# Editing a minibinder against farnesyl pyrophosphate synthetase

The target was farnesyl pyrophosphate synthetase from *Staphylococcus aureus*.

Target sequence: MAKLNMNNEIKKVEQRLEKAIKSKDSVLEQASLHLLSSGGKRVRPAFVILSSQFGKDEQTSEQTYQVAVALELIHMATLVHDDVIDKSDKRRGKLTISKKWDQTTAILTGNFFIGIRT

Starting binder sequence: RRRRRRLRPRSSPLGRRLARLDEAIVEATVYRAPDSGKKAVLRDIMTDYLADTDDPDDVDLIDYFDDVVEEA

Modelled complex:
């Protein structure tokens, strides 16, 4: 517990997220990276990692990281879909996927996140 | 008796279901802590990690976490 470096743990989650959103569809990958790169503290992954610290393992397990990734992908999907429903132009100071590309791309990107590991 | 704050309603059906899961994850994290000293450590870690966020979704979840820690 006292030795936990949350920033390092979240970097490990972000590396896995970057790998998970790779796609042969260049537009989906660009839109995914747009949302991923717009920041965020990955609060849901942080709680998953904290919750795992009460087990006997000395290091965070790969299963824990994958649960964190899955929750963050679902979270990102909800952000994209909420922005479509709400007709939002900006999120985190950047254009939404709907405004930067189009509404269809936004819906497809959200569906892509759900399809990865839900 | 103080009523526990719930996470902000989401526009999409998936978002509404995620809010329930978010609440469960926060509660599990806090109530799994073996004692009040460990709960204070959790609060310190998350307060430090999230000190500079202004993202409304993050703030809402942090506020919920603070409420759960205070209840426990």
């Amino acid at each position: 517990m006292a030795k936990l470096n949350m920033n390092n743990e979240i970097k490990k989650v972000e590396q896995r997220l970057e790998k998970a959103i790779k796609s042969k569809d260049s537009v989906l990958e660009q839109a995914s990276l747009h949302l991923l790169s717009s920041g965020g503290k990955r609060v849901r992954p942080a709680f998953v990692i904290l919750s795992s610290q009460f087990g006997k393992d000395e290091q965070t397990s790969e299963q824990t990281y994958q649960v964190a990734v899955a929750l963050e992908l679902i979270h990102m999907a909800t952000l994209v879909h909420d922005d479509v429903i709400d007709k939002s132009d900006k999120r985190r100071g950047k254009l939404t996927i709907s405004k930067k590309w189009d509404q269809t791309t936004a819906i497809l990107t959200g569906n892509f996140f759900i399809g990865i590991r839900t | 008796r103080r009523r526990r704050r719930r996470l902000r309603p989401r526009s999409s059906p998936l978002g509404r279901r995620l809010a329930r899961l978010d609440e469960a994850i926060v509660e599990a994290t806090v109530y799994r802590a073996p004692d009040s000293g460990k709960k204070a450590v959790l609060r310190d870690i998350m307060t430090d990690y999230l000190a500079d966020t202004d993202d409304p979704d993050d703030v809402d979840l942090i506020d919920y976490f603070d409420d759960v820690v205070e209840e426990a």

No experiments stand behind these structures or binding outcomes; all are predictions.

## Round 1: L61I

L61I left predicted affinity about the same. In the binder's third helix, Leu61 had rested against the target's Val43, Arg44 and Phe47, and isoleucine reached the same residues. The two side chains are equally large and similarly hydrophobic, so this patch seemed indifferent to where the chain branches. The starting design remained the parent sequence, the best so far and the basis for the next edit.

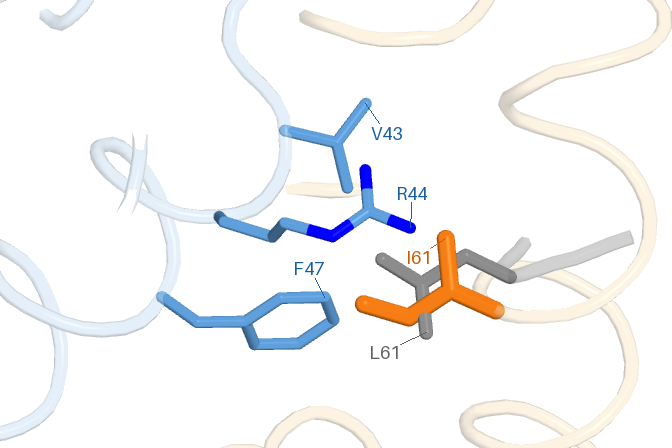
L61I, with the old side chain in gray, the new one in orange, and target residues Val43, Arg44 and Phe47 in blue. Throughout, dashed lines are the polar contacts of just the one model drawn; the text goes by what most predictions agree on, which may be fewer bonds.

## Round 2: T29S/M46E

T29S/M46E made a far poorer predicted binder, one that could not be placed reliably on the target. In the parent sequence, Thr29 of the first helix hydrogen-bonded to the target's Phe47 backbone and touched Phe47, Leu50 and Ser51. Met46, in the second helix, covered the target's Ala46, Phe47 and Leu50. Putting a charge against that oily surface was probably costly, though losing threonine's methyl group may also have mattered. Both edits were dropped.

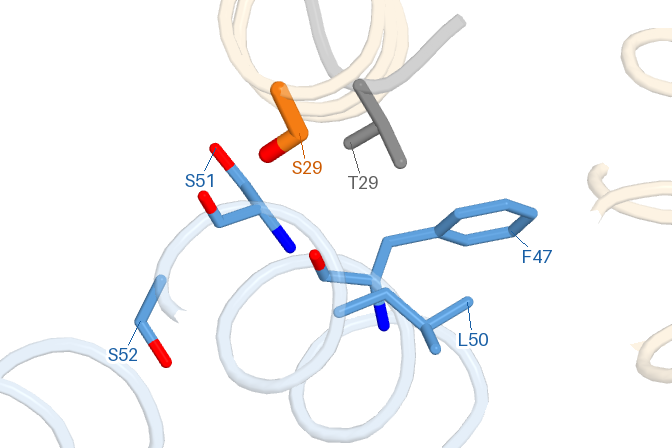
T29S overlaid on the parent sequence's pose, with target residues Phe47, Leu50, Ser51 and Ser52.

## Round 3: Y49I/L50Y

With Y49I/L50Y, predicted affinity held steady, and the parent sequence stayed. Tyr49, in the binder's second helix, had touched the target's Met6, Asn7, Ile10, Lys41 and Ala46 and hydrogen-bonded with Lys41; isoleucine kept only Met6. Next door, the new Tyr50 retained leucine's contacts with the target's Lys41 and Val43, reached Ala46, and hydrogen-bonded to the backbone of Lys41 and Arg42. One tyrosine may have taken over part of the other's job.

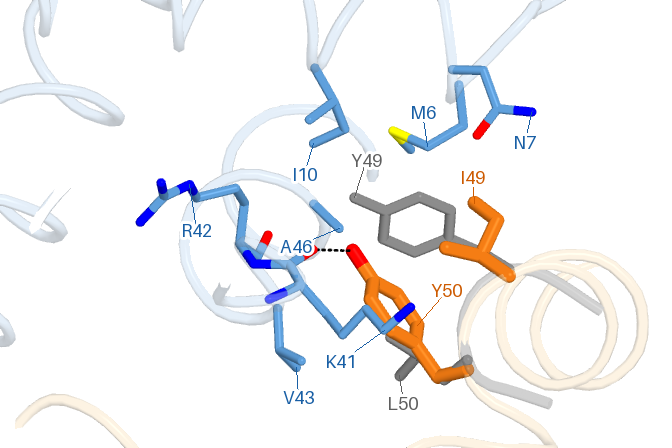
Y49I/L50Y among target residues Met6, Asn7, Ile10, Lys41, Arg42, Val43 and Ala46.

## Round 4: S11A/S12D

S11A/S12D made little difference to predicted affinity and was not kept. In the loop before the binder's first helix, Ser11 had hydrogen-bonded to the target's Asp86, and Ser12 to its Asp82. Ala11 made no lasting contact, while Asp12 brought a like charge near Asp82. The binder's Arg10 gained a salt bridge to the target's Asp86, which may have offset those drawbacks.

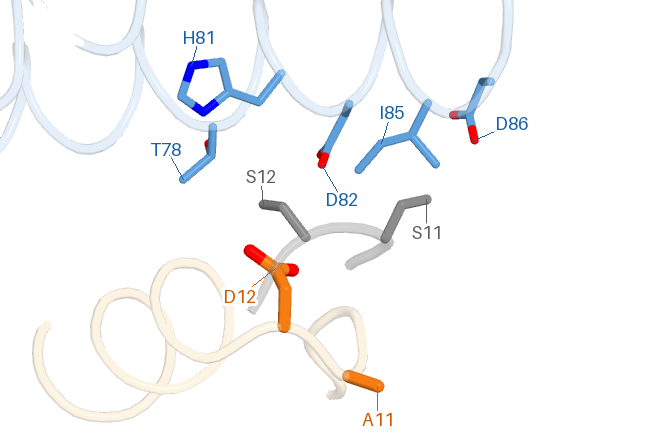
S11A/S12D with target residues Thr78, His81, Asp82, Ile85 and Asp86.

## Round 5: S11N/D22R

Predicted affinity fell sharply with S11N/D22R, and the pair was discarded. No dependable bound structure emerged, so only the old contacts offered clues. Asp22, in the binder's first helix, had formed a salt bridge with the target's Arg44, and arginine would turn that attraction into repulsion. That was a plausible cause, but the loop edit could also have disturbed the hydrogen bond to the target's Asp86.

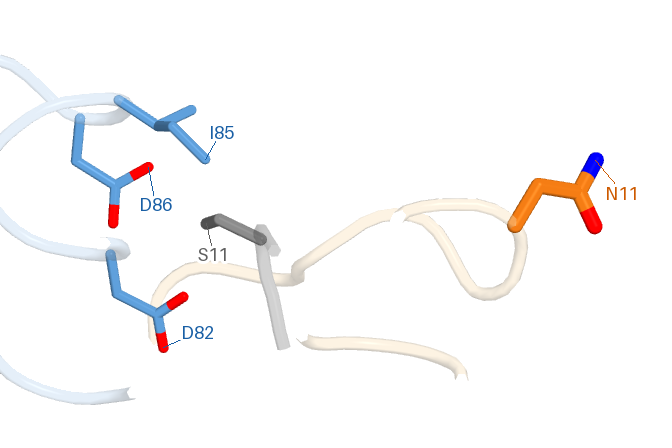
S11N overlaid on the parent sequence's pose, with target residues Asp82, Ile85 and Asp86.

## Round 6: D22N/L42R

D22N/L42R gave neither a better nor a poorer predicted binder, so the parent sequence stood. Asn22 lost the salt bridge and only grazed the target's Arg44, which paired with the binder's Asp58 instead. In the second helix, Arg42 preserved leucine's contacts with the target's Leu50 and Phe54 and added a hydrogen bond to its Gln53 backbone. The charge at binder position 22 thus appeared dispensable, at least alongside these gains.

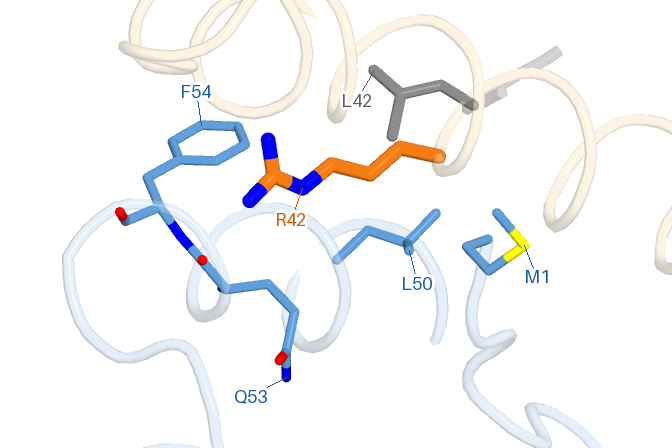
L42R beside target residues Met1, Leu50, Gln53 and Phe54.

## Round 7: V26A/D55Q

After V26A/D55Q, predicted affinity fell steeply, and the binder's placement became uncertain. Val26, in its first helix, had leaned on the target's Phe47, while Asp55, in the loop before its third helix, had paired with the target's Arg92. Alanine offers less hydrophobic surface, and glutamine cannot form a salt bridge. Either loss could have been responsible, and neither edit went forward.

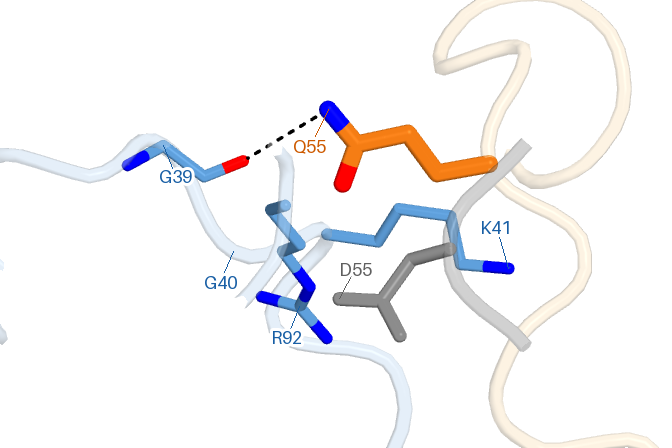
D55Q near target residues Gly39, Gly40, Lys41 and Arg92.

## Round 8: L42E

L42E left predicted affinity essentially unchanged and was set aside. Glutamate still lay against the target's Leu50 and Phe54, although the binder's Ile45 lost touch with Leu50. Since both charges had now been tolerated at binder position 42, the carbon stem of the side chain probably supplied the contact while its tip stayed within reach of water.

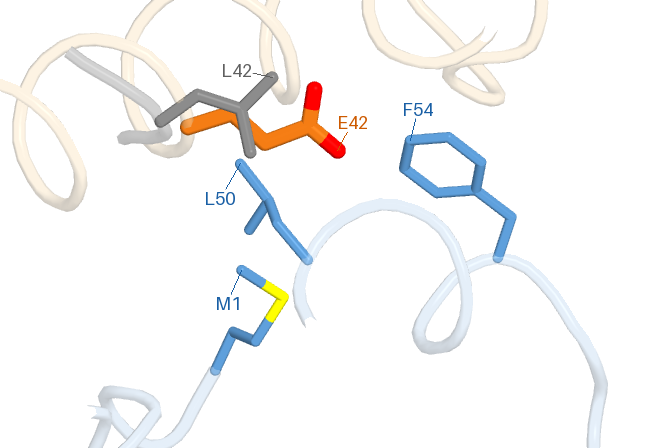
L42E beside target residues Met1, Leu50 and Phe54.

## Round 9: I25K

I25K produced a much poorer predicted binder and was rejected. Ile25, in the binder's first helix, had nestled against the target's Phe47 and Leu71. The variant had no trustworthy pose to inspect, but burying a charged amine among those nonpolar residues would probably be expensive. As a lone edit, it tied the loss directly to position 25.

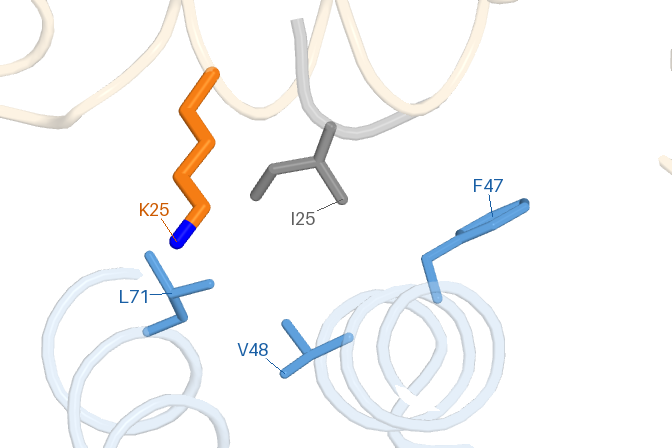
I25K overlaid on the parent sequence's pose, with target residues Phe47, Val48 and Leu71.

## Round 10: S12A/L61I

Predicted affinity stayed level with S12A/L61I, and the parent sequence was retained. Ala12 gave up serine's hydrogen bonds to the target's Asp82, while Ile61 again met the target's Val43, Arg44 and Phe47. Elsewhere, the binder's Asp57 and Asp58 gained salt bridges to the target's Arg92 and Arg44, respectively. As in round 4, the Ser12 hydroxyl seemed replaceable.

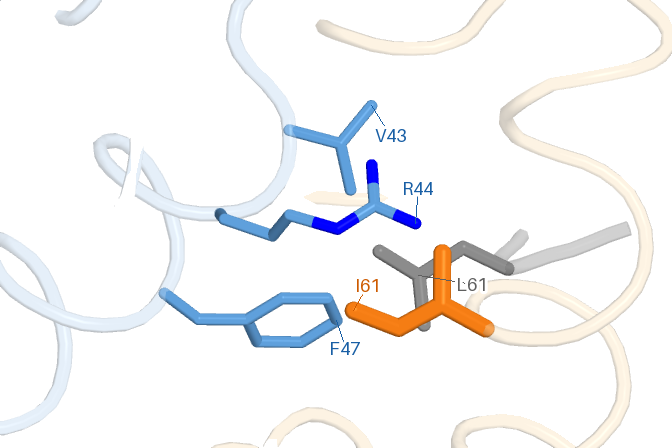
L61I against target residues Val43, Arg44 and Phe47.

## Round 11: V26F

V26F was a poorer predicted binder and was not adopted. Like valine, phenylalanine touched the target's Phe47, but the binder's Leu61 lost contact with Phe47 and Arg44, and its Thr29 with the target's Leu50. The larger ring may have crowded its neighbors away from the surface. Being hydrophobic was apparently not enough here, because size mattered too.

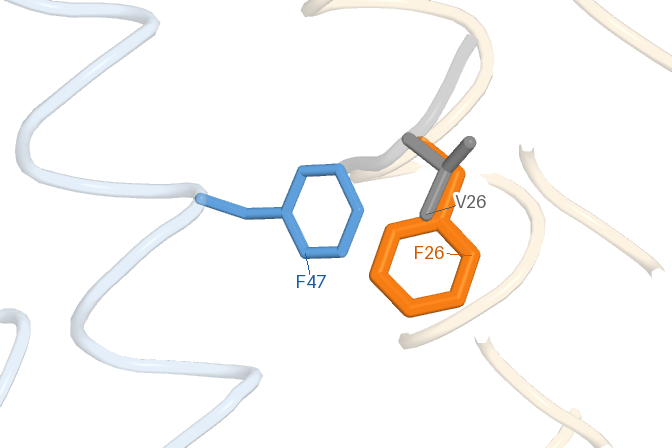
V26F next to target residue Phe47.

## Round 12: S11K

Predicted affinity rose with S11K. In the binder's opening loop, serine had touched the target's Asp82 and Ile85 and hydrogen-bonded to Asp86. Lysine instead lay against Asp86 and formed a salt bridge with it. A long, positive side chain probably suited this acidic patch, even though the binder's Arg10 now sat near the like charge of the target's Arg91. The S11K variant became the parent sequence.

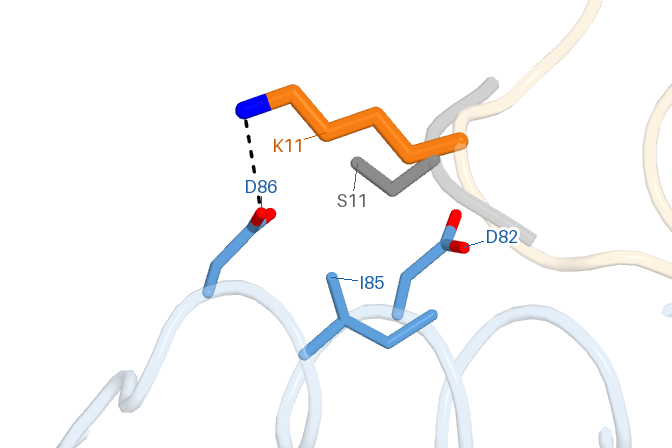
S11K with target residues Asp82, Ile85 and Asp86.

## Round 13: T29Q

Adding T29Q caused a large fall in predicted affinity, so the edit was dropped. Glutamine still touched the target's Phe47, Leu50 and Ser51, but threonine's hydrogen bond to the Phe47 backbone was gone. Threonine holds its hydroxyl close to the main chain, whereas glutamine's amide reaches much farther. The longer side chain probably left a polar group poorly satisfied in a tight space.

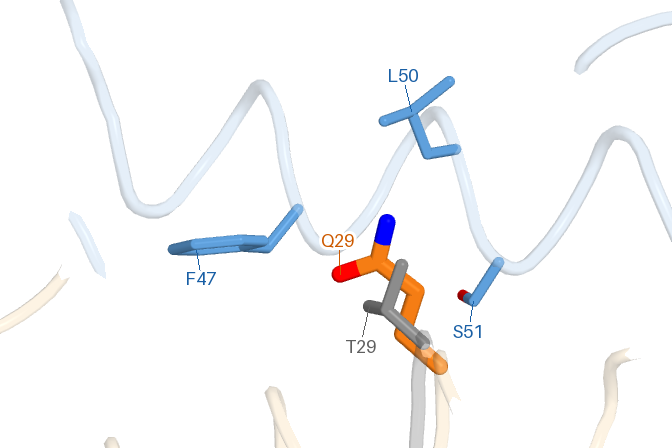
T29Q against target residues Phe47, Leu50 and Ser51.

## Round 14: L18E/V41E

L18E/V41E yielded a far better predicted binder. In the binder's first helix, Leu18 had sat against the target's Arg44, His75 and Thr78, all polar residues. Glutamate formed a salt bridge with Arg44 and hydrogen bonds with His75 and Thr78. In the second helix, Glu41 simply touched the target's Met1, as valine had.

The contacts suggested that Glu18 supplied polar partners that leucine could not, but neither edit was tested alone, so the gain belonged to the pair. Both joined S11K in the parent sequence.

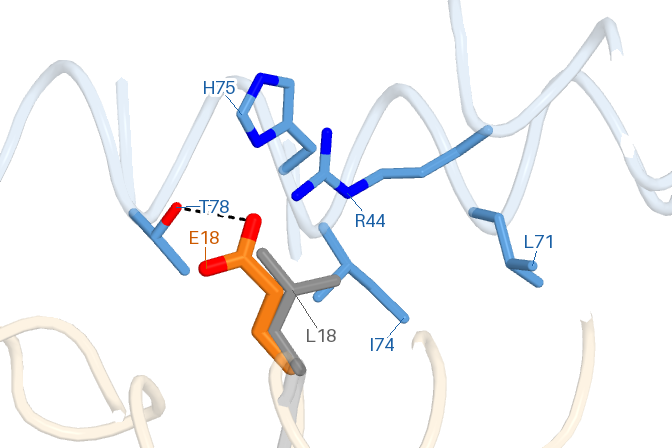
L18E among target residues Arg44, Leu71, Ile74, His75 and Thr78.

## Round 15: L14F/E70A

L14F/E70A had no clear effect on predicted affinity. In the binder's opening loop, Phe14 kept leucine's contact with the target's Ile114 and also reached His81. Position 70, in the third helix, had no consistent contact as either glutamate or alanine. The ring's extra reach brought no evident benefit, and the parent sequence stayed.

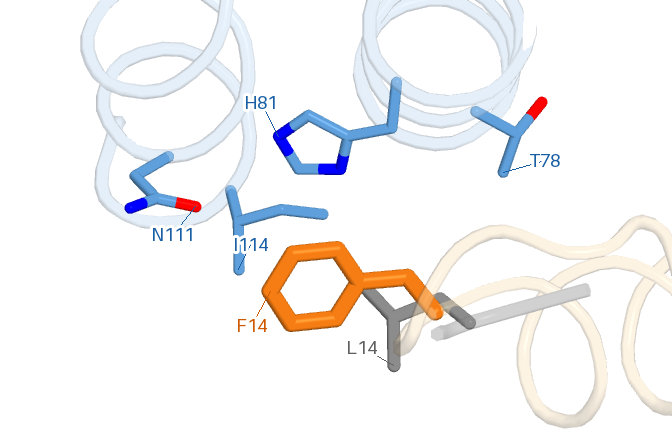
L14F with target residues Thr78, His81, Asn111 and Ile114.

## Round 16: D22Y/M46F

With D22Y/M46F, predicted affinity fell a long way, and both edits were discarded. Tyr22 lost the salt bridge to the target's Arg44 while spreading onto Phe47 and Leu71. Phe46 kept methionine's contacts and added the target's Val43. Farther off, the binder's Lys11 lost its hold on the target's Asp82 and Ile85. Since round 6 had tolerated losing that salt bridge, crowding around Phe47 was a plausible explanation, though neither ring could be singled out.

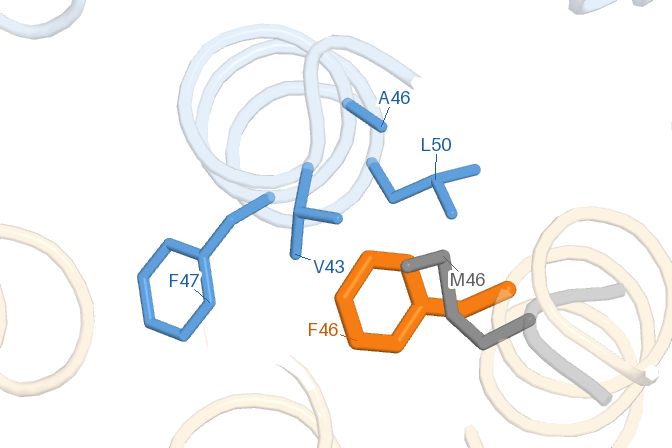
M46F against target residues Val43, Ala46, Phe47 and Leu50.

## Round 17: L21Y/T29V

L21Y/T29V gave a poorer predicted binder and was not carried forward. In the first helix, Leu21 had only brushed the target's Ile74, whereas tyrosine settled against both Leu71 and Ile74. Val29 kept threonine's contacts with the target's Phe47, Leu50 and Ser51 but lacked the hydroxyl needed to bond to the Phe47 backbone. That loss echoed round 13, although the tyrosine may have contributed.

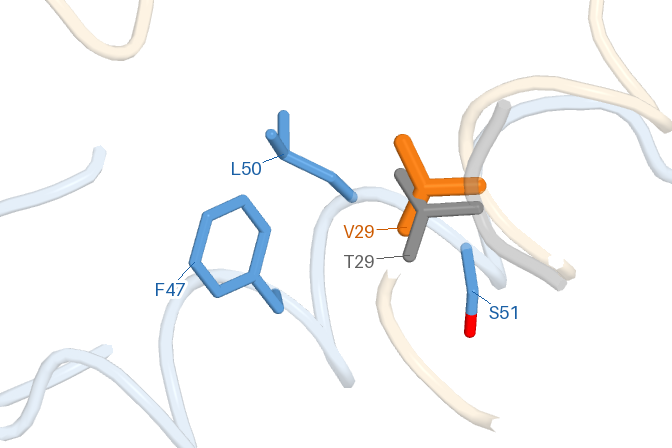
T29V against target residues Phe47, Leu50 and Ser51.

## Round 18: R32F/A33F

Predicted affinity fell heavily with R32F/A33F, leaving the parent sequence in place. At the end of the binder's first helix, Arg32 had touched the target's Ser51 and hydrogen-bonded to its backbone; Phe32 merely skimmed the target's Phe54. In the following loop, Phe33 met Phe54 as alanine had, but the binder's Pro34 lost that contact. The missing hydrogen bond and the added bulk may both have hurt.

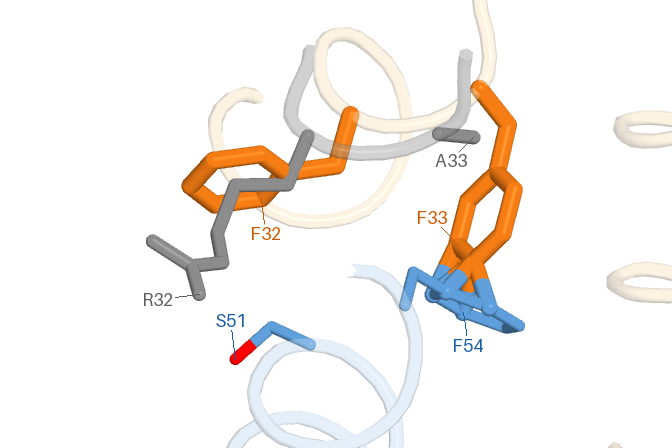
R32F/A33F beside target residues Ser51 and Phe54.

## What the predictions favor

The best design overall carried S11K/L18E/V41E. It was a far better predicted binder than the starting design, and its interface was modelled with confidence.

Final binder sequence: RRRRRRLRPRKSPLGRREARLDEAIVEATVYRAPDSGKKAELRDIMTDYLADTDDPDDVDLIDYFDDVVEEA

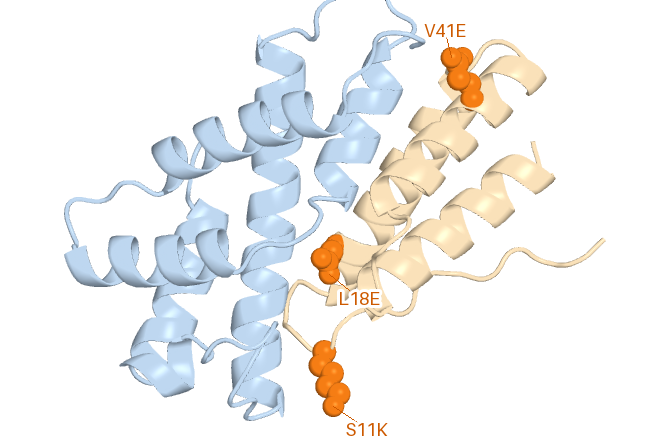
The whole final complex, with the target in pale blue, the binder in pale orange, and side chains that differ from the start as orange spheres.

The predictions favor a closely fitted hydrophobic core around the target's Phe47 and Leu50, supplied by the binder's Ile25, Val26, Met46, Leu61 and Phe65. Within that core, they favor threonine at position 29, which combines a compact shape with a hydrogen bond to the target's backbone. Every variant that replaced it lost predicted affinity, though only T29Q was tested alone.

Around the core, they favor complementary charges: lysine at binder position 11 for the target's Asp86, and glutamate at position 18 for the target's Arg44, His75 and Thr78, the latter tested only with V41E. The binder's Asp22, Arg32 and Asp55 are reasonable to keep for their polar contacts, although the evidence comes from paired edits. Binder positions 12, 14, 42 and 61 appear more forgiving.

The clearest things to avoid are lysine at binder position 25, a bulky ring at 26 and glutamine at 29. Paired edits also caution against arginine or tyrosine at 22, glutamate or phenylalanine at 46, alanine at 26, and aromatic rings at 32 and 33. Against this target, the predictions favor side chains that match the local space and charge over those that simply cover more surface.